Designing a nanobody against a peptidoglycan-binding protein

Our target is a peptidoglycan-binding protein: MAGTAVLLGGALATAPAALAAPAADTCRGVSTVGLYCGYDPGTKWAEQGSKGAHVKEIQALINETTVYRKASGKRLSVDGDFGPATKAAVTWFQWYYIGESASDGIVGPQTWKELRYGKR

Our starting nanobody, numbered sequentially like the target, is: QVQLVESGGGLVQAGGSLRLSCAASGFTSDDYLMAWYRQAPGKEREWVAAILFSGSFTKYADSVKGRFTISRDNAKNTVYLQMNSLKPEDTAVYYCYVISSPKYWGQGTQVTVSA

Backbone model:
């Protein structure tokens, strides 16, 4: 569920209930980033063992902007921990959206480009 | 570790049928994607069909749509490629390939379609 904060001028007693930024798994296009799920606007290298917000972003992008959930019947945990499940999902994403030669399970520049800007 | 053994190849006349099998062992996940690739003499290896293990996701190269069917028998950990209406241009070594662990290719099985 995406939420949008709207500032309404006027009454001091009702600062807009701070409508939260979109939920963590709400993904949208952002002109300076590409597809963006709210966790990390960067493109930091990620591989099995990596941890952090960029891993959450990868997990959310796969869940919400690809056919992974429909195809696999599952949803990646968006936990920021690049474990075997995340590696498998990344490897599938690379095979399906990029090509077999890119299917190494490592999120470098080519994979980030497809995650952010790939048509799908 | 995953090991893949293809079988079912052979010589068949154009218009005929064959069923290829890919038996997987060392399998540790229910959620893997298997693909069939083929390589004709003097050509690059090309993708043919794929099936995602956990669901009914299947996808085919345009050159085989309507003629080939990929399927799976979970009890036997085996994936099949039913090839119907075979043409001489389907002649190739057919390989199975699993995506969800270190890359594994089978040894391949020869399919030869005579005119």
């Amino acid at each position: 569920m995406a939420g949008t904060a709207v500032l309404l001028g006027g009454a001091l007693a009702t600062a807009p209930a701070a409508l939260a930024a979109p939920a963590a798994d709400t993904c949208r296009g952002v002109s300076t980033v590409g597809l963006y799920c709210g966790y990390d606007p960067g493109t930091k290298w990620a591989e099995q063992g990596s941890k952090g917000a960029h891993v959450k972003e990868i997990q959310a992008l796969i869940n919400e902007t690809t056919v992974y959930r429909k195809a696999s019947g599952k949803r990646l945990s968006v936990d920021g921990d690049f474990g075997p499940a995340t590696k498998a999902a990344v490897t599938w994403f690379q095979w399906y959206y990029i090509g077999e030669s890119a299917s190494d399970g490592i999120v470098g520049p080519q994979t980030w480009k497809e995650l952010r800007y790939g048509k799908r | 570790q995953v090991q893949l053994v293809e079988s079912g190849g052979g010589l068949v006349q154009a218009g005929g049928s064959l069923r290829l099998s890919c038996a997987a062992s060392g399998f540790t996940s229910d959620d893997y994607l298997m693909a069939w690739y083929r390589q004709a003499p003097g050509k690059e290896r090309e993708w043919v069909a794929a099936i995602l293990f956990s669901g009914s996701f299947t996808k085919y190269a345009d050159s085989v749509k309507g003629r080939f069917t990929i399927s799976r028998d979970n009890a036997k950990n085996t994936v099949y490629l039913q090839m119907n209406s075979l043409k001489p241009e389907d002649t190739a070594v057919y390989y199975c390939y699993v995506i969800s662990s270190p890359k594994y290719w089978g040894q391949g099985t020869q399919v030869t379609v005579s005119a």

Every structure and change in binding here is a computed prediction rather than a measurement.

Consider Leu33→Met/Leu52→Phe/Ile99→Leu, which is predicted to improve binding. The binder's Met33 still rests against target Trp95, while its Phe52 newly reaches target Trp92 and its Leu99 adds target Thr91 and Trp92. Fuller coverage of the greasy tryptophans probably helps, though we cannot credit any single replacement. This mutant becomes the current lead.

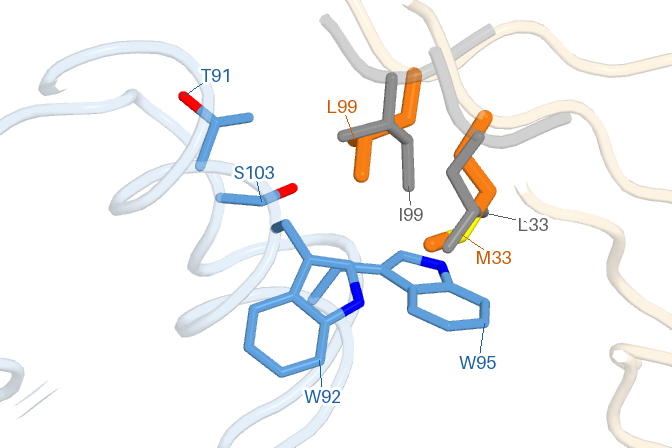
Ile99→Leu/Leu33→Met, old side chains gray and new ones orange, with target Thr91, Trp92 and Trp95 in blue. Each close-up shows one of several predicted models, with close polar atoms joined by dashes; the discussion ignores those that don't recur across predictions.

Carrying Gly55→Thr/Ser56→Gly/Phe57→Trp, the nanobody is expected to bind more strongly than the current lead. In CDR2, Thr55 gains a hydrogen bond to the target's Ala71 backbone and leans on its Ser72. The broader Trp57 ring adds target Lys70 to Ala71 and Tyr96, while position 56 stays out of contact. We carry all three forward.

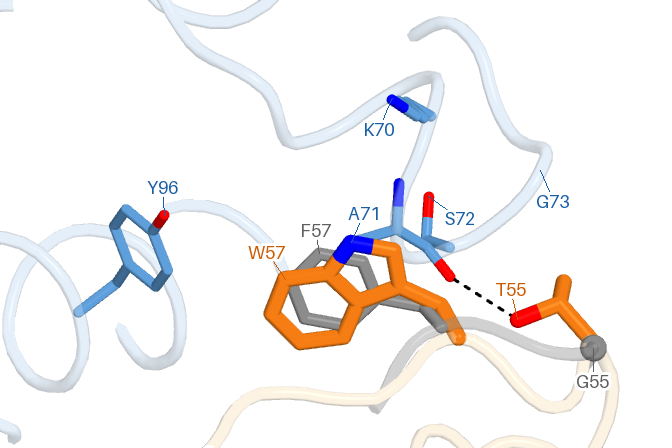
Phe57→Trp/Gly55→Thr with target Lys70, Ala71, Ser72 and Tyr96.

Predicted binding by the Thr55→Ile/Tyr97→Leu/Lys103→Thr mutant falls far behind the current lead's. No reliable pose emerges, so we can only infer the cost of removing the groups that bond to the target's Ala71 backbone and Glu100 carboxylate.

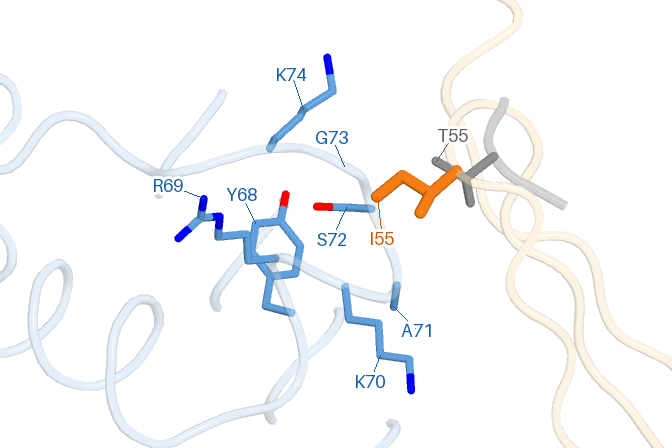
Thr55→Ile, overlaid on the earlier pose, with target Ala71 and Ser72.

The Leu99→Ile/Ser100→Thr/Ser101→Glu mutant is expected to be much less able to bind. In CDR3, Ile99 keeps only target Trp95, Thr100 grazes target Ala88 and Trp92, and Glu101 finds no steady partner. Isoleucine branches closer to the backbone than leucine, which may spoil its fit against target Thr91 and Trp92.

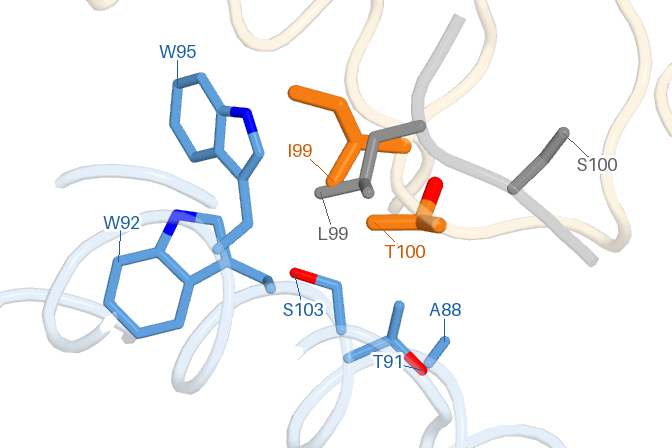
Leu99→Ile/Ser100→Thr with target Ala88, Thr91, Trp92 and Trp95.

As for Tyr97→His/Leu99→Met, modelled binding ends up far worse. The shorter His97 only brushes target Glu100, which tyrosine hydrogen-bonds, and Met99 loses target Thr91 and Trp92. A new bond from binder Tyr37 to that glutamate apparently cannot compensate.

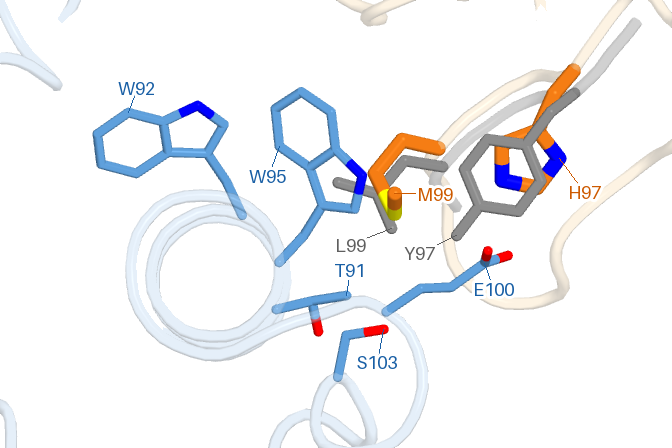
Leu99→Met/Tyr97→His with target Thr91, Trp92, Trp95 and Glu100.

When introduced into the current lead, Met33→Leu/Thr55→Trp/Trp57→Tyr greatly impairs predicted binding. Leu33 keeps target Trp95, but Trp55 gives up the bond to the target's Ala71 backbone, and Tyr57 only skims target Tyr96. Hydrogen bonds from binder Tyr97 and Lys103 also vanish, so the damage may extend beyond CDR2.

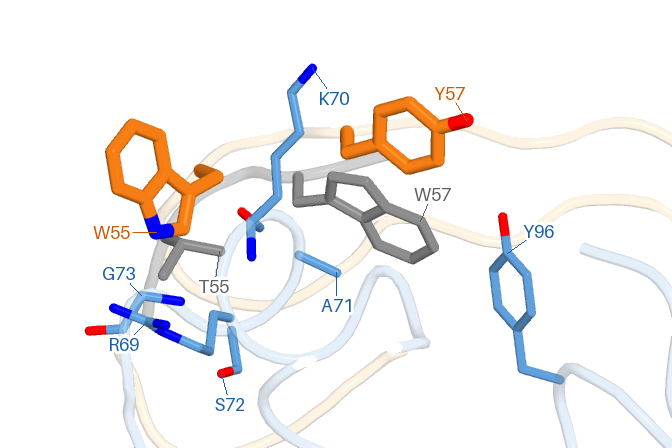
Thr55→Trp/Trp57→Tyr with target Ala71, Ser72 and Tyr96.

Consider Trp57→Val/Ser101→His, which is predicted to weaken binding sharply. His101 gains contacts with target Lys87, Thr91 and Asp104, including a hydrogen bond to the threonine. But the small Val57 loses target Lys70 and Tyr96, suggesting that the missing ring outweighs those gains.

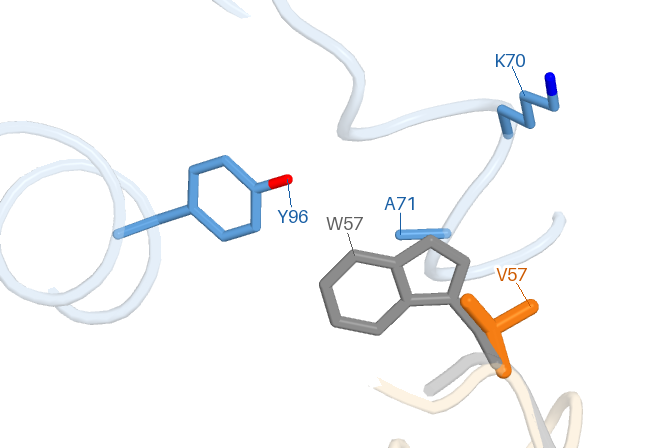
Trp57→Val with target Lys70, Ala71 and Tyr96.

Carrying Phe52→Tyr/Lys103→His, the nanobody is expected to bind more weakly than the current lead. Tyr52 keeps phenylalanine's partners. The shorter, mostly neutral His103 loses the salt bridge to target Glu100, and binder Tyr97 loses its hydrogen bond there, which plausibly explains the decline.

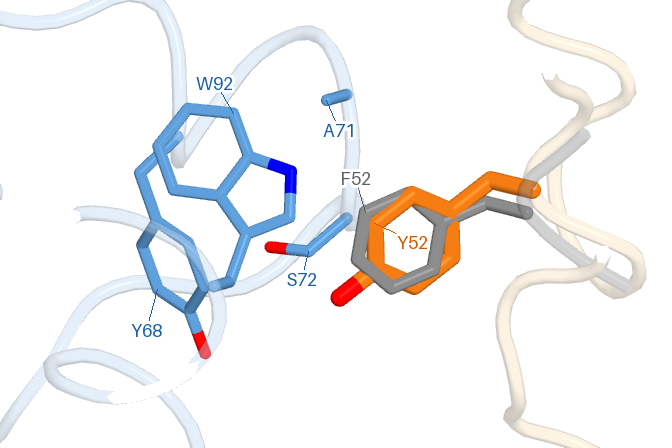
Phe52→Tyr with target Ala71, Ser72 and Trp92.

Computed binding by the Ala50→Gly/Phe52→His/Thr55→Tyr mutant trails the current lead's by a wide margin. Its pose is too uncertain to read. We can suspect the loss of a methyl against target Trp95, a more polar ring beside target Trp92, or extra bulk near target Ala71.

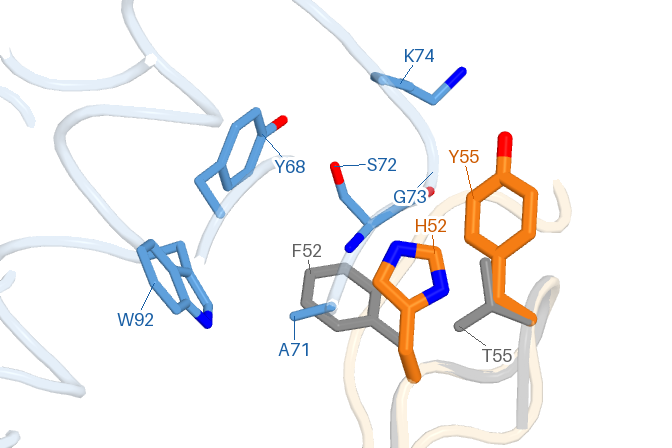
Thr55→Tyr/Phe52→His, overlaid on the earlier pose, with target Ala71, Ser72 and Trp92.

The Met33→Ile/Tyr97→His/Ser101→Thr mutant is predicted to be far less able to bind. Ile33 trades target Trp95 for Trp92, which binder Leu99 stops touching. Yet His97 keeps the hydrogen bond to target Glu100, and Thr101 settles against target Lys87 and Asp104. The contacts do not readily explain so large a drop.

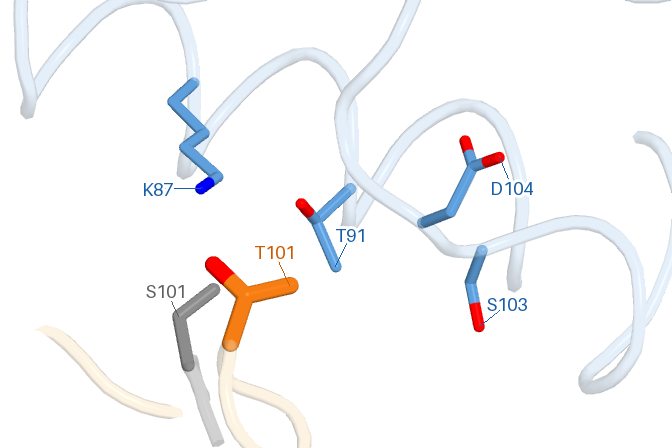
Ser101→Thr with target Lys87, Thr91 and Asp104.

As for Thr55→Ser/Trp57→Phe, modelled binding ends up worse. Ser55 preserves the backbone hydrogen bond but, lacking threonine's methyl, loses target Ser72, while Phe57 loses target Tyr96. Even conservative trimming seems to sacrifice useful packing.

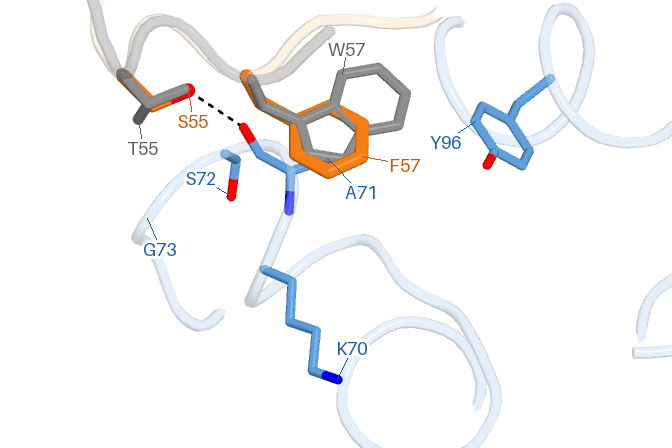
Trp57→Phe/Thr55→Ser with target Ala71, Ser72 and Tyr96.

When introduced into the current lead, Phe52→Tyr/Lys59→Phe/Tyr97→Met severely impairs predicted binding. The nanobody docks differently: Tyr52 moves to target Ala88 and Thr91, and Phe59 takes over its former patch. Met97 lies against target Trp95, with no hydroxyl to offer target Glu100. This arrangement appears to be a poorer fit.

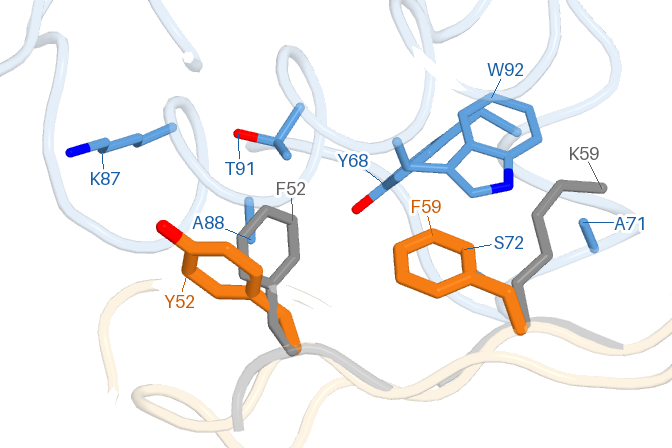
Phe52→Tyr/Lys59→Phe, the old binder overlaid on the new pose, with target Tyr68, Ala88, Thr91 and Trp92.

Consider Ala50→Pro/Phe52→Ile/Tyr97→Trp, which is predicted to worsen binding greatly. Without a trustworthy pose, the reasons are guesses. Proline may distort the strand facing target Trp95, while the other replacements remove a ring beside target Trp92 and the hydroxyl that engages target Glu100.

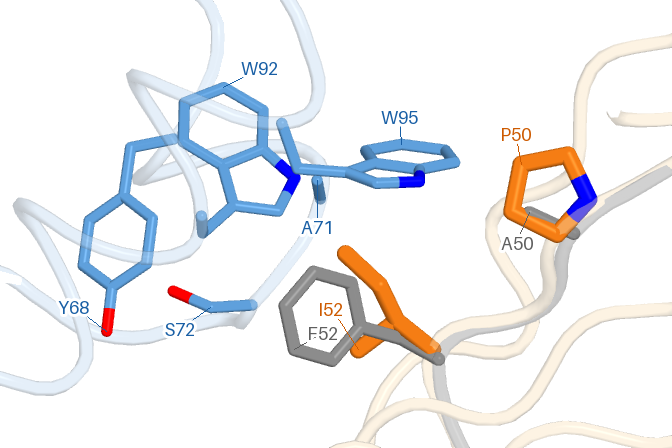
Phe52→Ile/Ala50→Pro, overlaid on the earlier pose, with target Trp92 and Trp95.

Carrying Asp31→Ser/Phe52→Leu/Lys103→His, the nanobody is expected to bind far more weakly than the current lead. Ser31 and His103 forfeit the salt bridges to target Lys74 and Glu100, respectively, and Leu52 loses target Ser72. New packing by binder Tyr32 and Trp57 seems a poor exchange.

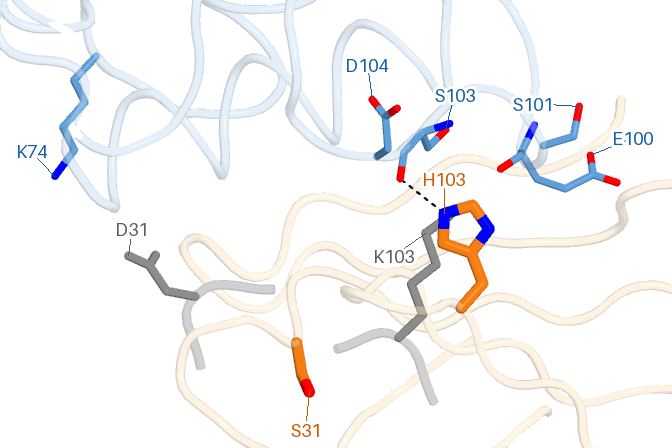
Lys103→His/Asp31→Ser with target Lys74, Glu100 and Ser103.

Predicted binding by the Ser101→Ala/Pro102→Asn mutant surpasses the current lead's. Ala101 nestles against target Lys87, which Asn102 just brushes. Elsewhere, binder Phe52 reaches target Tyr68, Ser54 bonds to the target's Ser72 backbone, and Asp30 takes over Asp31's salt bridge, although Lys103 loses a hydrogen bond to target Ser103. The benefit may come partly from this wider resettling. We keep both replacements.

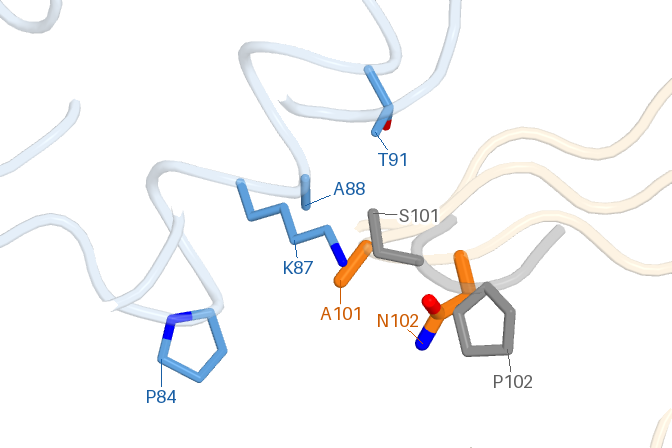
Ser101→Ala/Pro102→Asn, the old binder overlaid on the new pose, with target Lys87 and Thr91.

The Ser54→Leu/Ala101→Ser/Asn102→Gly mutant is expected to be less able to bind than this new lead. Leu54 swaps the bond to the target's Ser72 backbone for contact with its Lys74. Ser101 still touches target Lys87, Gly102 has no steady partner, and binder Ser100 loses its backbone bond to target Thr91. The missing hydrogen bonds are a plausible cause.

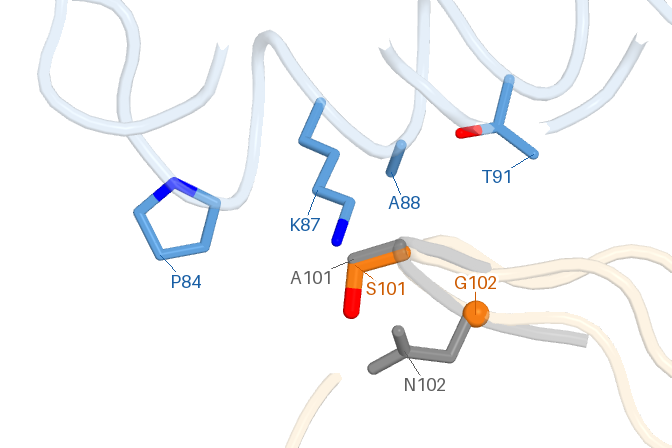
Ala101→Ser/Asn102→Gly with target Lys87 and Thr91.

Our best design therefore combines Leu33→Met/Leu52→Phe/Ile99→Leu, Gly55→Thr/Ser56→Gly/Phe57→Trp and Ser101→Ala/Pro102→Asn. Its interface is confidently modelled, and it is predicted to bind far better than the starting nanobody: QVQLVESGGGLVQAGGSLRLSCAASGFTSDDYMMAWYRQAPGKEREWVAAIFFSTGWTKYADSVKGRFTISRDNAKNTVYLQMNSLKPEDTAVYYCYVLSANKYWGQGTQVTVSA

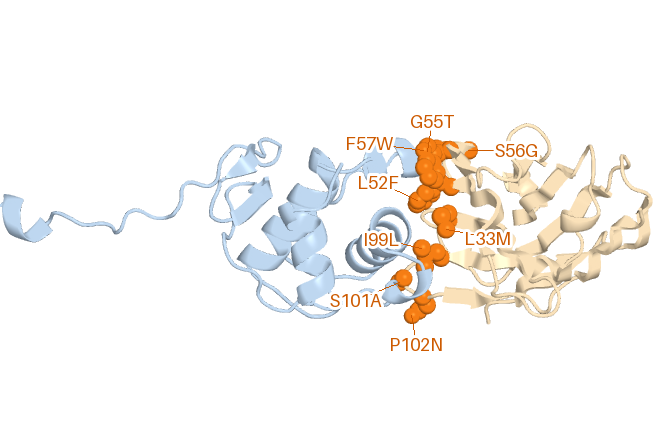
The final complex, target pale blue and binder pale orange, with side chains changed from the start as orange spheres.

So what does this target want? The predictions favor hydrophobic cover for its Trp92 and Trp95, supplied by binder Met33, Phe52 and Leu99 alongside Tyr37, Trp47 and a small Ala50. They favor small hydroxyl side chains at binder positions 54 and 55 for the target's Ser72 and Ala71 backbone, and a broad tryptophan at 57 spanning target Ala71 and Tyr96.

They also favor partners for the target's charges: binder Tyr97 and Lys103 for Glu100, and a CDR1 aspartate for Lys74. Beside target Lys87, they prefer the binder's Ala101 and Asn102 together. Because replacements come in groups, each preference is an inference, but the predictions argue against shrinking binder Trp57, putting bulk at 55, exchanging Leu99 for isoleucine or methionine, and giving up the polar grip on target Glu100.